Engineer: The target is eukaryotic large ribosomal subunit protein uL15.

Target sequence: MRVFHLNKNHYYCPTVNVDRLWSLVPEKIKEQATPTKAPVIDCVKAGYFKVLGKGLLPKQPLIVKAKYFSREAENKIKAAGGACILVAYAAIC

Starting minibinder sequence: HAHDYYLLYFRLKGGERYMMMELPRKASEPPITVQLSRNIRVIASMVGDELRLEVYLNGEDTPVFVIRDPDSAVRYVNRLLQEFQ

Computed backbone of the complex, before any changes:
Amino acid sequence: MRVFHLNKNHYYCPTVNVDRLWSLVPEKIKEQATPTKAPVIDCVKAGYFKVLGKGLLPKQPLIVKAKYFSREAENKIKAAGGACILVAYAAIC
Amino acid sequence: HAHDYYLLYFRLKGGERYMMMELPRKASEPPITVQLSRNIRVIASMVGDELRLEVYLNGEDTPVFVIRDPDSAVRYVNRLLQEFQ
């Protein structure tokens, strides 16, 4: 008798945690960020569909575009003064 | 709600010409777009009570910055206008 299960359904949904978001921002742009001038990062163009909430996000506004945000990720991004922008055509993850 | 109008003046290369951008006063107004040069487009909108100035470069569909402070936006964009022209 098999006691494990295999999930044959596979969704392509690369993820990134909030503690890695700033690494996606070019250094030239990162240096210019201020509390009133927030960089924008398109996670989908960077190869990530969903943003997860693990880790520490610095207290500097960052505007994040992605297909999905976990609740923890959204809370942390907004708490830093940033915003979460949904990119169209959400897929099931 | 009623606020003073916000006008931004962007100094074009050479320093003698300006482009004016009127800002939206409330969230019910549509965003205002100005193409300042071949390289620079700015979109102004109100989200709640917050002014948002999005700066787009080189025809990209994602802004490089969203700026909430009009003075910072003018300084940044004026610098860009000198660098791209």

Analyst: All structures and outcomes here come from comparing computed predictions, not from measurements.

Engineer: In the first round, should S72E make the binder bind worse than the starting design?

Analyst: No, it is predicted to bind better, and it becomes the current lead. Ser72, on the binder's helix, only grazes target Thr36. Glu72 hydrogen-bonds to target Thr34 and Thr36 and rests against Thr34 and Lys37. The longer side chain probably reaches loop hydroxyls that serine cannot, and its negative charge may suit the nearby lysine.

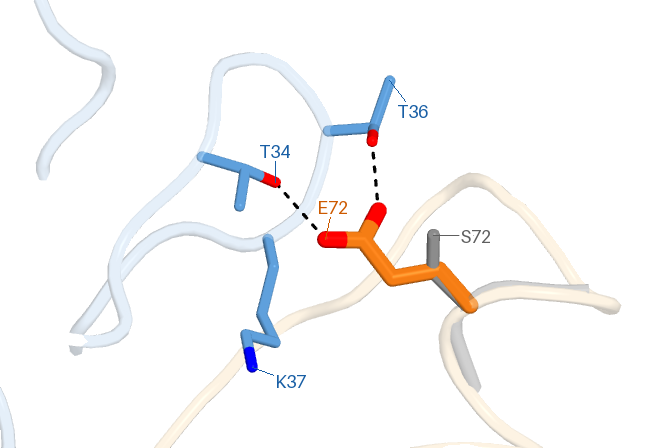
S72E beside target Thr34, Thr36 and Lys37, with the old side chain gray, the new one orange and target residues blue. Only one of the repeated predictions is pictured each time, with dashes for its possible hydrogen bonds; the text follows the consensus of the predictions, so the two can differ.

Engineer: Does E72W, at the same position, improve binding?

Analyst: No, predicted binding is far worse, so Glu72 stays. The variant has no reliable placement on the target, which leaves its contacts unknown. A bulky, neutral tryptophan presumably cannot replace a carboxylate that accepts hydrogen bonds from target Thr34 and Thr36.

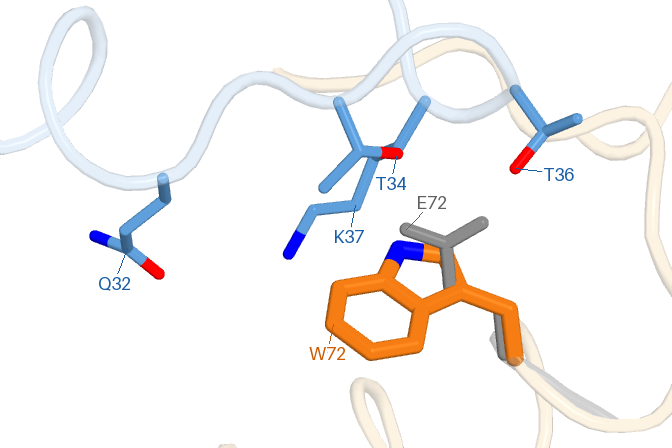
E72W laid onto the earlier design's pose, near target Gln32, Thr34, Thr36 and Lys37.

Engineer: What does P63F do to complex formation?

Analyst: Complex formation is predicted to be strongly disfavoured, and the mutation is dropped. Pro63 lies against target Val40, in the binder loop leading into strand 6. With phenylalanine, no dependable binding arrangement emerges. Proline may hold the loop in a useful shape, or the larger ring may not fit.

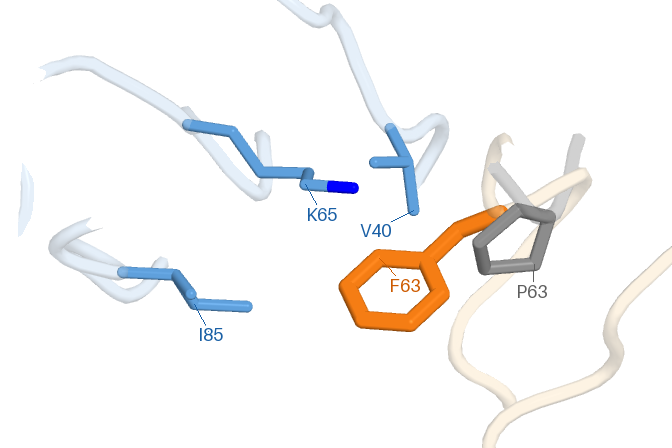
P63F with target Val40, Lys65 and Ile85.

Engineer: What is the expected outcome of T62Y?

Analyst: Binding is expected to be greatly diminished, so Thr62 is kept. In the same binder loop, it touches target Val40 and hydrogen-bonds to target Lys65, whereas the tyrosine variant cannot be positioned with confidence. Tyrosine also has a hydroxyl, but carries it much farther from the backbone, probably too far for this close approach.

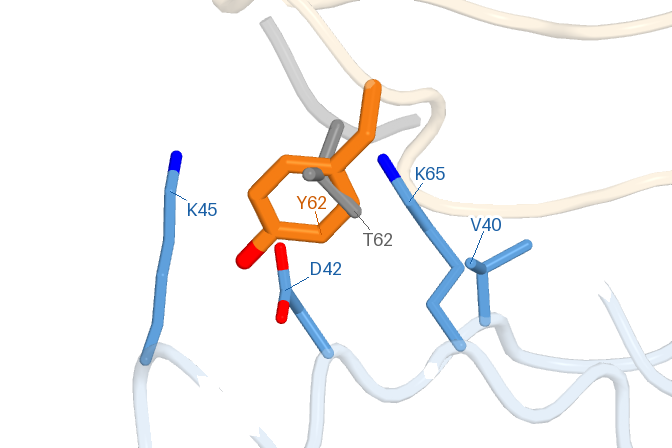
T62Y with target Val40, Asp42, Lys45 and Lys65.

Engineer: Would D61Q+F65V compromise the binder's hold?

Analyst: Yes, the predicted hold is far weaker, and neither mutation is kept. Binder loop residue Asp61 forms a salt bridge with target Lys45, while Phe65, on strand 6, nestles among target Ile29, Gln32, Lys37, Ala38 and Pro39. The variant's contacts are uncertain. Glutamine removes the charge and valine removes much of the packing surface, so either or both could be responsible.

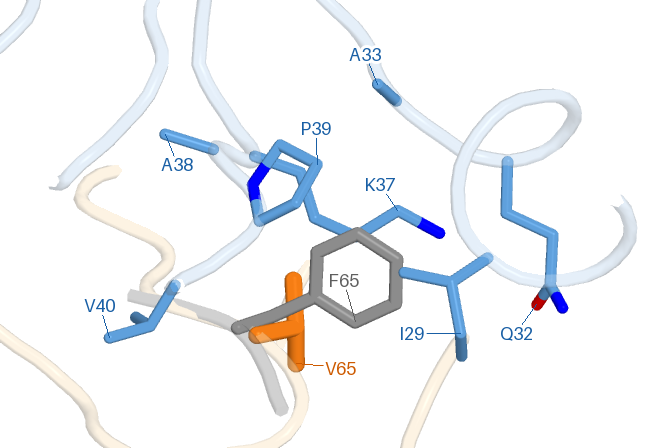
F65V laid onto the earlier design's pose, near target Ile29, Gln32, Lys37, Ala38 and Pro39.

Engineer: Is R52W+V66I worth making?

Analyst: Probably, yes. A gain in binding is predicted, making this the current lead. Arg52, on binder strand 5, has no lasting target contact, but Trp52 lies against target Ala83 and Ile85. On strand 6, Ile66 keeps valine's backbone hydrogen bond with target Ala38 and its contact with target Ile63, and also reaches target Val40.

Elsewhere, binder Val64 meets target Ile29, and hydrogen bonds appear from binder Thr62 to target Lys45 and from binder Arg68 to the backbone of target Gly81. Covering more nonpolar surface plausibly explains the gain, though this round does not separate the mutations.

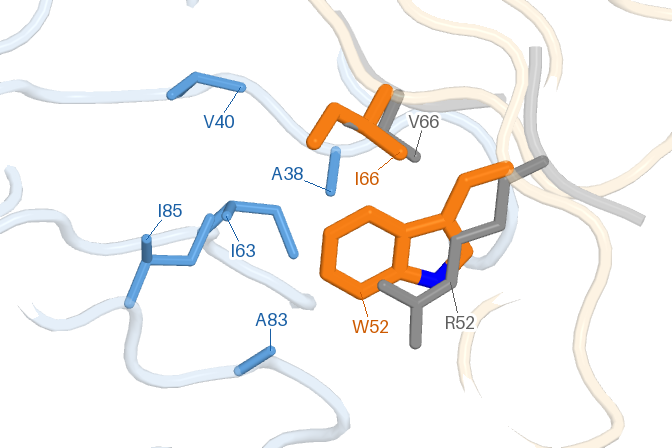
R52W+V66I with target Ala38, Val40, Ile63, Ala83 and Ile85.

Engineer: Should V64Y+F65D+E72T+R79Q bind worse than the current lead?

Analyst: Yes, far worse by prediction, so the lead stands. In the lead, binder Val64 touches target Ile29 and pairs its backbone with target Val40, Phe65 covers the patch around target Pro39, and Glu72 bonds to the target's loop threonines. Helix residue Arg79 sits near the like charge of target Lys37.

The variant gives no trustworthy complex. Putting aspartate on a largely nonpolar patch and shortening residue 72 could outweigh any relief of repulsion, but no single mutation can be blamed.

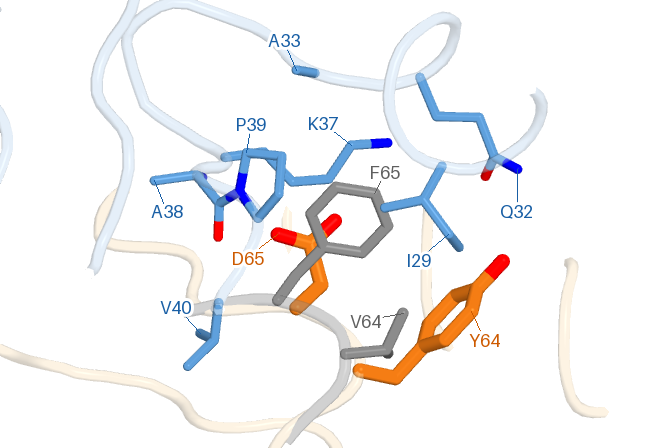
V64Y+F65D laid onto the earlier design's pose, near target Ile29, Gln32, Lys37, Pro39 and Val40.

Engineer: Does M19R make the binder bind better?

Analyst: Yes, predicted binding goes up, and Arg19 joins the current lead. Neither methionine nor arginine at this position on binder strand 2 makes a consistent target contact, so the contacts do not explain the gain.

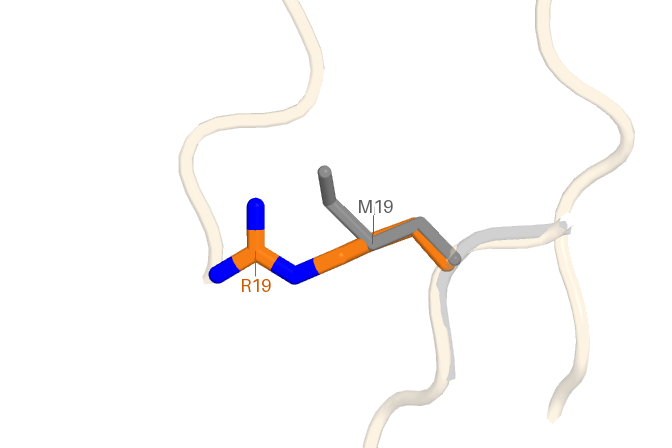
M19R, with no target residue close enough to be drawn.

Engineer: How does L7R+I32R+I66V+F84D affect complex formation?

Analyst: Complex formation is predicted to be favoured, and all four mutations carry forward. Binder positions 7 on strand 1, 32 on strand 3 and 84 in a loop trade hydrophobic side chains for charged ones, without engaging the target before or after. The restored Val66 gives up target Val40 but retains Ala38 and Ile63, and binder Trp52 now also touches target Ile63. These small shifts do not clearly account for the improvement.

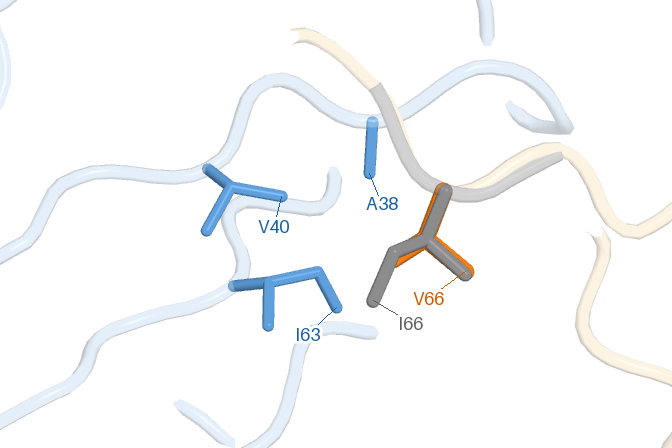
I66V with target Ala38, Val40 and Ile63.

Engineer: What should I expect from F65I?

Analyst: Diminished binding is predicted, so Phe65 remains. Isoleucine still touches target Lys37 and Ala38 but loses Ile29, Gln32 and Pro39. Binder Glu72 also lets go of target Thr34, and although binder Tyr76 gains packing and a hydrogen bond with target Gln32, that does not compensate. Being hydrophobic seems insufficient here: the broad aromatic ring probably spans a patch that a shorter, branched side chain cannot.

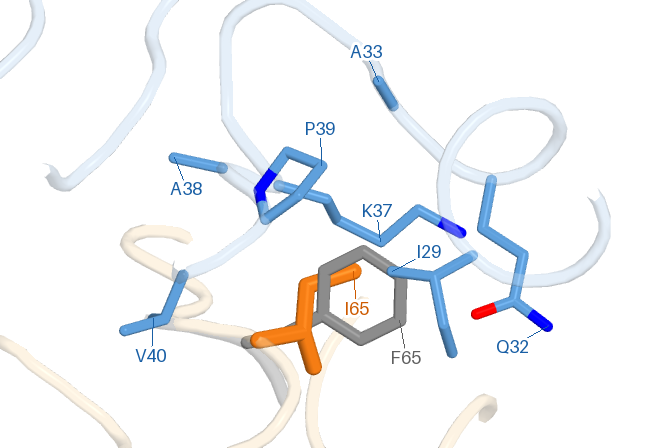
F65I with target Ile29, Gln32, Lys37, Ala38 and Pro39.

Engineer: Would R68T loosen the hold on the target?

Analyst: Unlikely; the modelled hold stays about the same, and the lead keeps Arg68. This binder loop residue pairs its backbone with that of target Thr36 and also hydrogen-bonds to the backbone of target Gly81. Threonine preserves the pairing and exchanges the Gly81 bond for another to the Thr36 backbone. The link to Gly81 therefore looks replaceable.

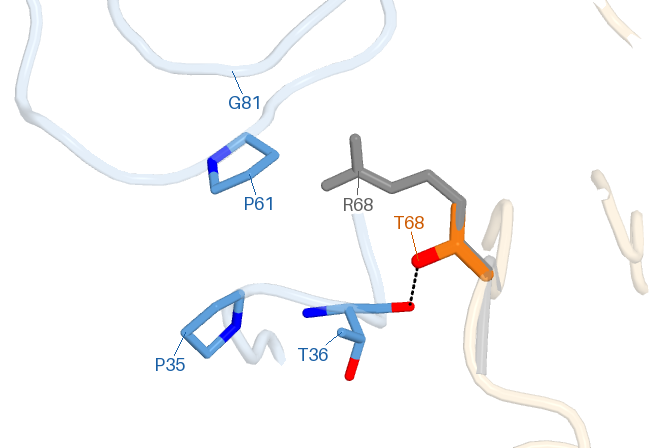
R68T with target Pro35, Thr36, Pro61 and Gly81.

Engineer: How about W52F+I67W+D69Y+E72Q? Is it worthwhile?

Analyst: Probably not; binding is predicted to fall steeply, and the set is discarded. In the lead, binder Trp52 covers target Ile63, Ala83 and Ile85, Ile67 on strand 6 meets target Lys37, and loop residue Asp69 touches target Thr36. Glu72 bonds to target Thr34 and Thr36.

Where the variant sits is unresolved. A smaller ring at 52, extra bulk beside the target loop and the loss of negative charge near target Lys37 could each contribute.

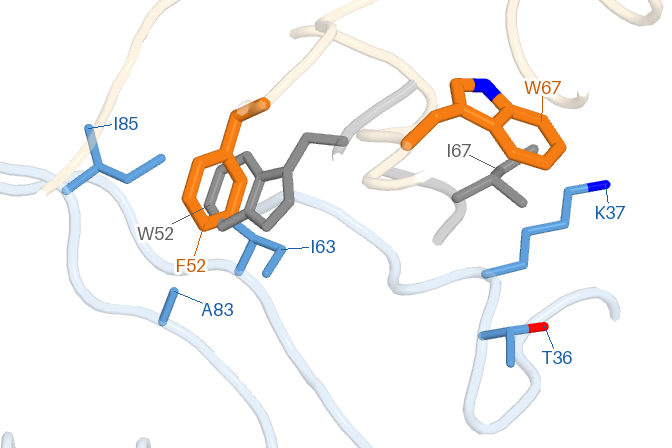
W52F+I67W with target Thr36, Lys37, Ile63, Ala83 and Ile85.

Engineer: Should W52F+R68Q bind less well than the current lead?

Analyst: Yes, it is predicted to bind far worse and is set aside. Phe52 loses tryptophan's contacts with target Ile63, Ala83 and Ile85. Gln68 keeps the backbone pairing with target Thr36 but not the bond to Gly81, while binder Thr62 gains hydrogen bonds to target Asp42 and Lys65. Since R68T gives up Gly81 at no apparent cost, the smaller ring at 52 is the likelier cause, although no variant isolates it.

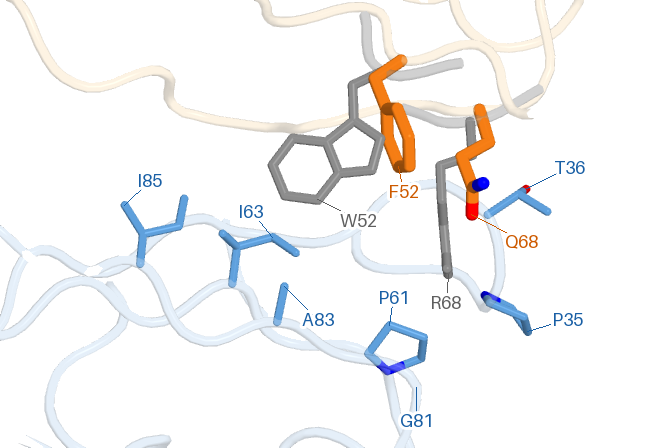
W52F+R68Q with target Thr36, Ile63, Gly81, Ala83 and Ile85.

Engineer: Does D61E strengthen binding?

Analyst: No, predicted binding stays about the same, and Asp61 is retained. Glutamate preserves the salt bridge with target Lys45 and also leans against that lysine, while binder Val66 picks up target Val40. The negative charge probably matters more than the length of the side chain carrying it.

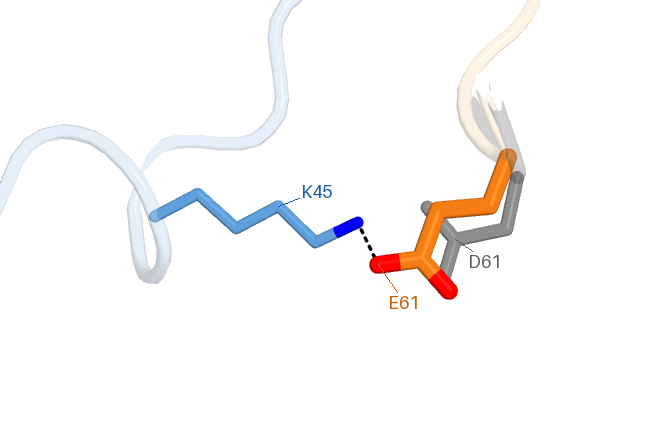
D61E with target Lys45.

Engineer: What is the prediction for complex formation with D84E?

Analyst: It is predicted to be essentially unaffected, so the lead keeps Asp84. Neither acid makes a persistent target contact from this loop near the binder's C-terminus, and the charge is unchanged, which fits a neutral result.

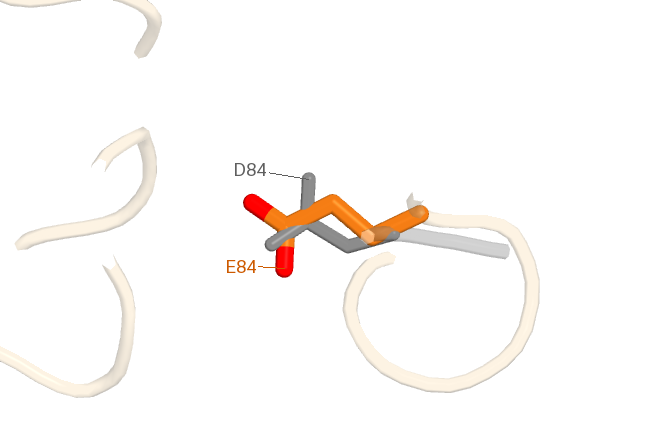
D84E, with no target residue near enough to be shown.

Engineer: What outcome is expected for D4H+R38K+L53I+V66I?

Analyst: Binding is expected to be roughly unchanged, and none of these is adopted. Binder loop positions 4 and 38 and strand 5 position 53 have no regular target contact in either form. Ile66 keeps target Ala38 and Ile63 and again reaches Val40, while binder Trp52 loses target Ile63. That may be an even trade, and it hints that R52W supplied the earlier gain from R52W+V66I.

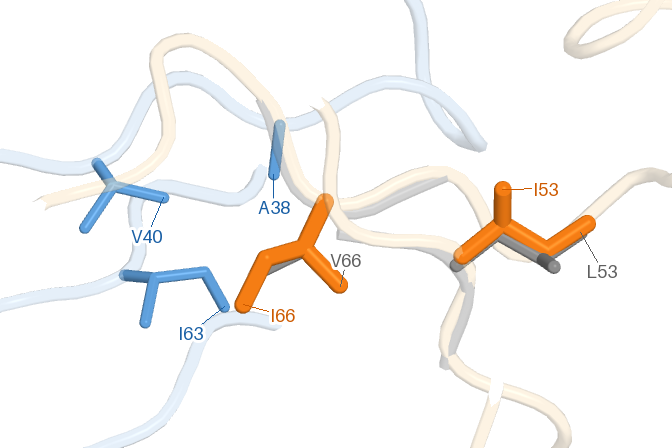
L53I+V66I with target Ala38, Val40 and Ile63.

Engineer: Is R68H likely to compromise the hold?

Analyst: Unlikely; the computed hold is about the same, and Arg68 stays. Histidine loses the bond to target Gly81 but rests against target Thr36 and maintains the backbone pairing with it. As with threonine, this suggests that the position works mainly through its backbone.

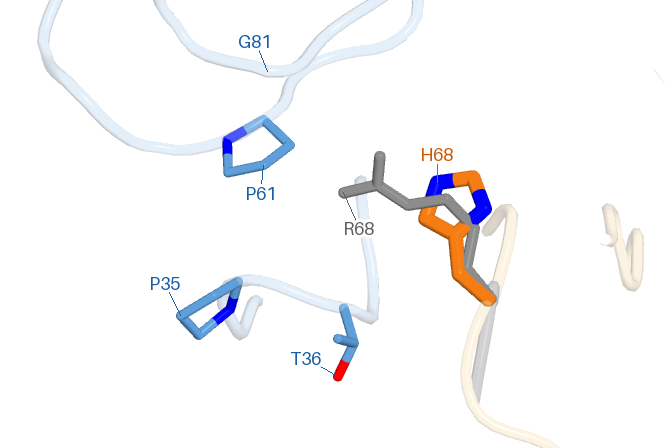
R68H with target Pro35, Thr36, Pro61 and Gly81.

Engineer: Which design comes out best overall?

Analyst: The lead from round nine, which differs from the start by L7R+M19R+I32R+R52W+S72E+F84D. It is predicted to bind far better than the starting design, and its interface is modelled with confidence.

Final sequence: HAHDYYRLYFRLKGGERYRMMELPRKASEPPRTVQLSRNIRVIASMVGDELWLEVYLNGEDTPVFVIRDPDEAVRYVNRLLQEDQ

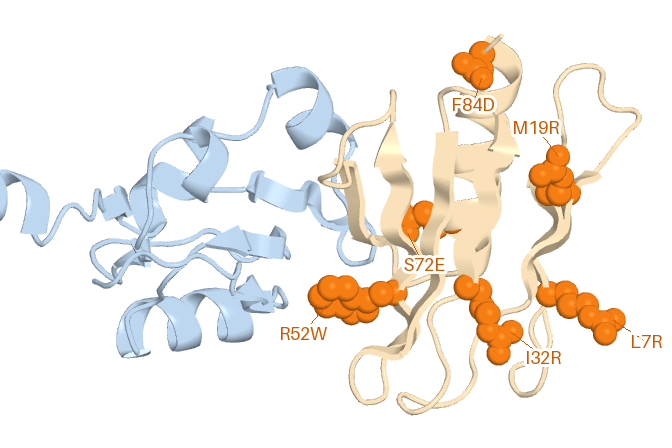
The whole final complex, with the target pale blue, the binder pale orange and side chains that differ from the start as orange spheres.

Engineer: What does this target want from a binder?

Analyst: The predictions favour a strand and adjoining loop that pair backbone to backbone with the target, joining binder positions 64, 66 and 68 to target Val40, Ala38 and Thr36. Some side chains there can vary: valine or isoleucine serves at 66, and arginine, threonine or histidine at 68.

Around that pairing, they favour large aromatics on mostly nonpolar patches, with binder Phe65 against target Ile29 and Pro39, and binder Trp52 across target Ile63, Ala83 and Ile85. They also favour an acid at each end: Glu72 for target Thr34 and Thr36, and aspartate or glutamate at 61 for target Lys45. The case for Trp52, and for needing a charge at 61, rests on combined mutations. Charged residues at binder positions 7, 19, 32 and 84 accompany predicted gains that the contacts leave unexplained.

The predictions argue against bulky aromatics in place of binder Thr62, Pro63 or Glu72, against smaller or charged replacements for Phe65, and probably against shrinking Trp52. Large rings appear to help where the target offers a nonpolar surface to cover, and to hurt where they displace a hydrogen bond or disturb a closely fitted loop.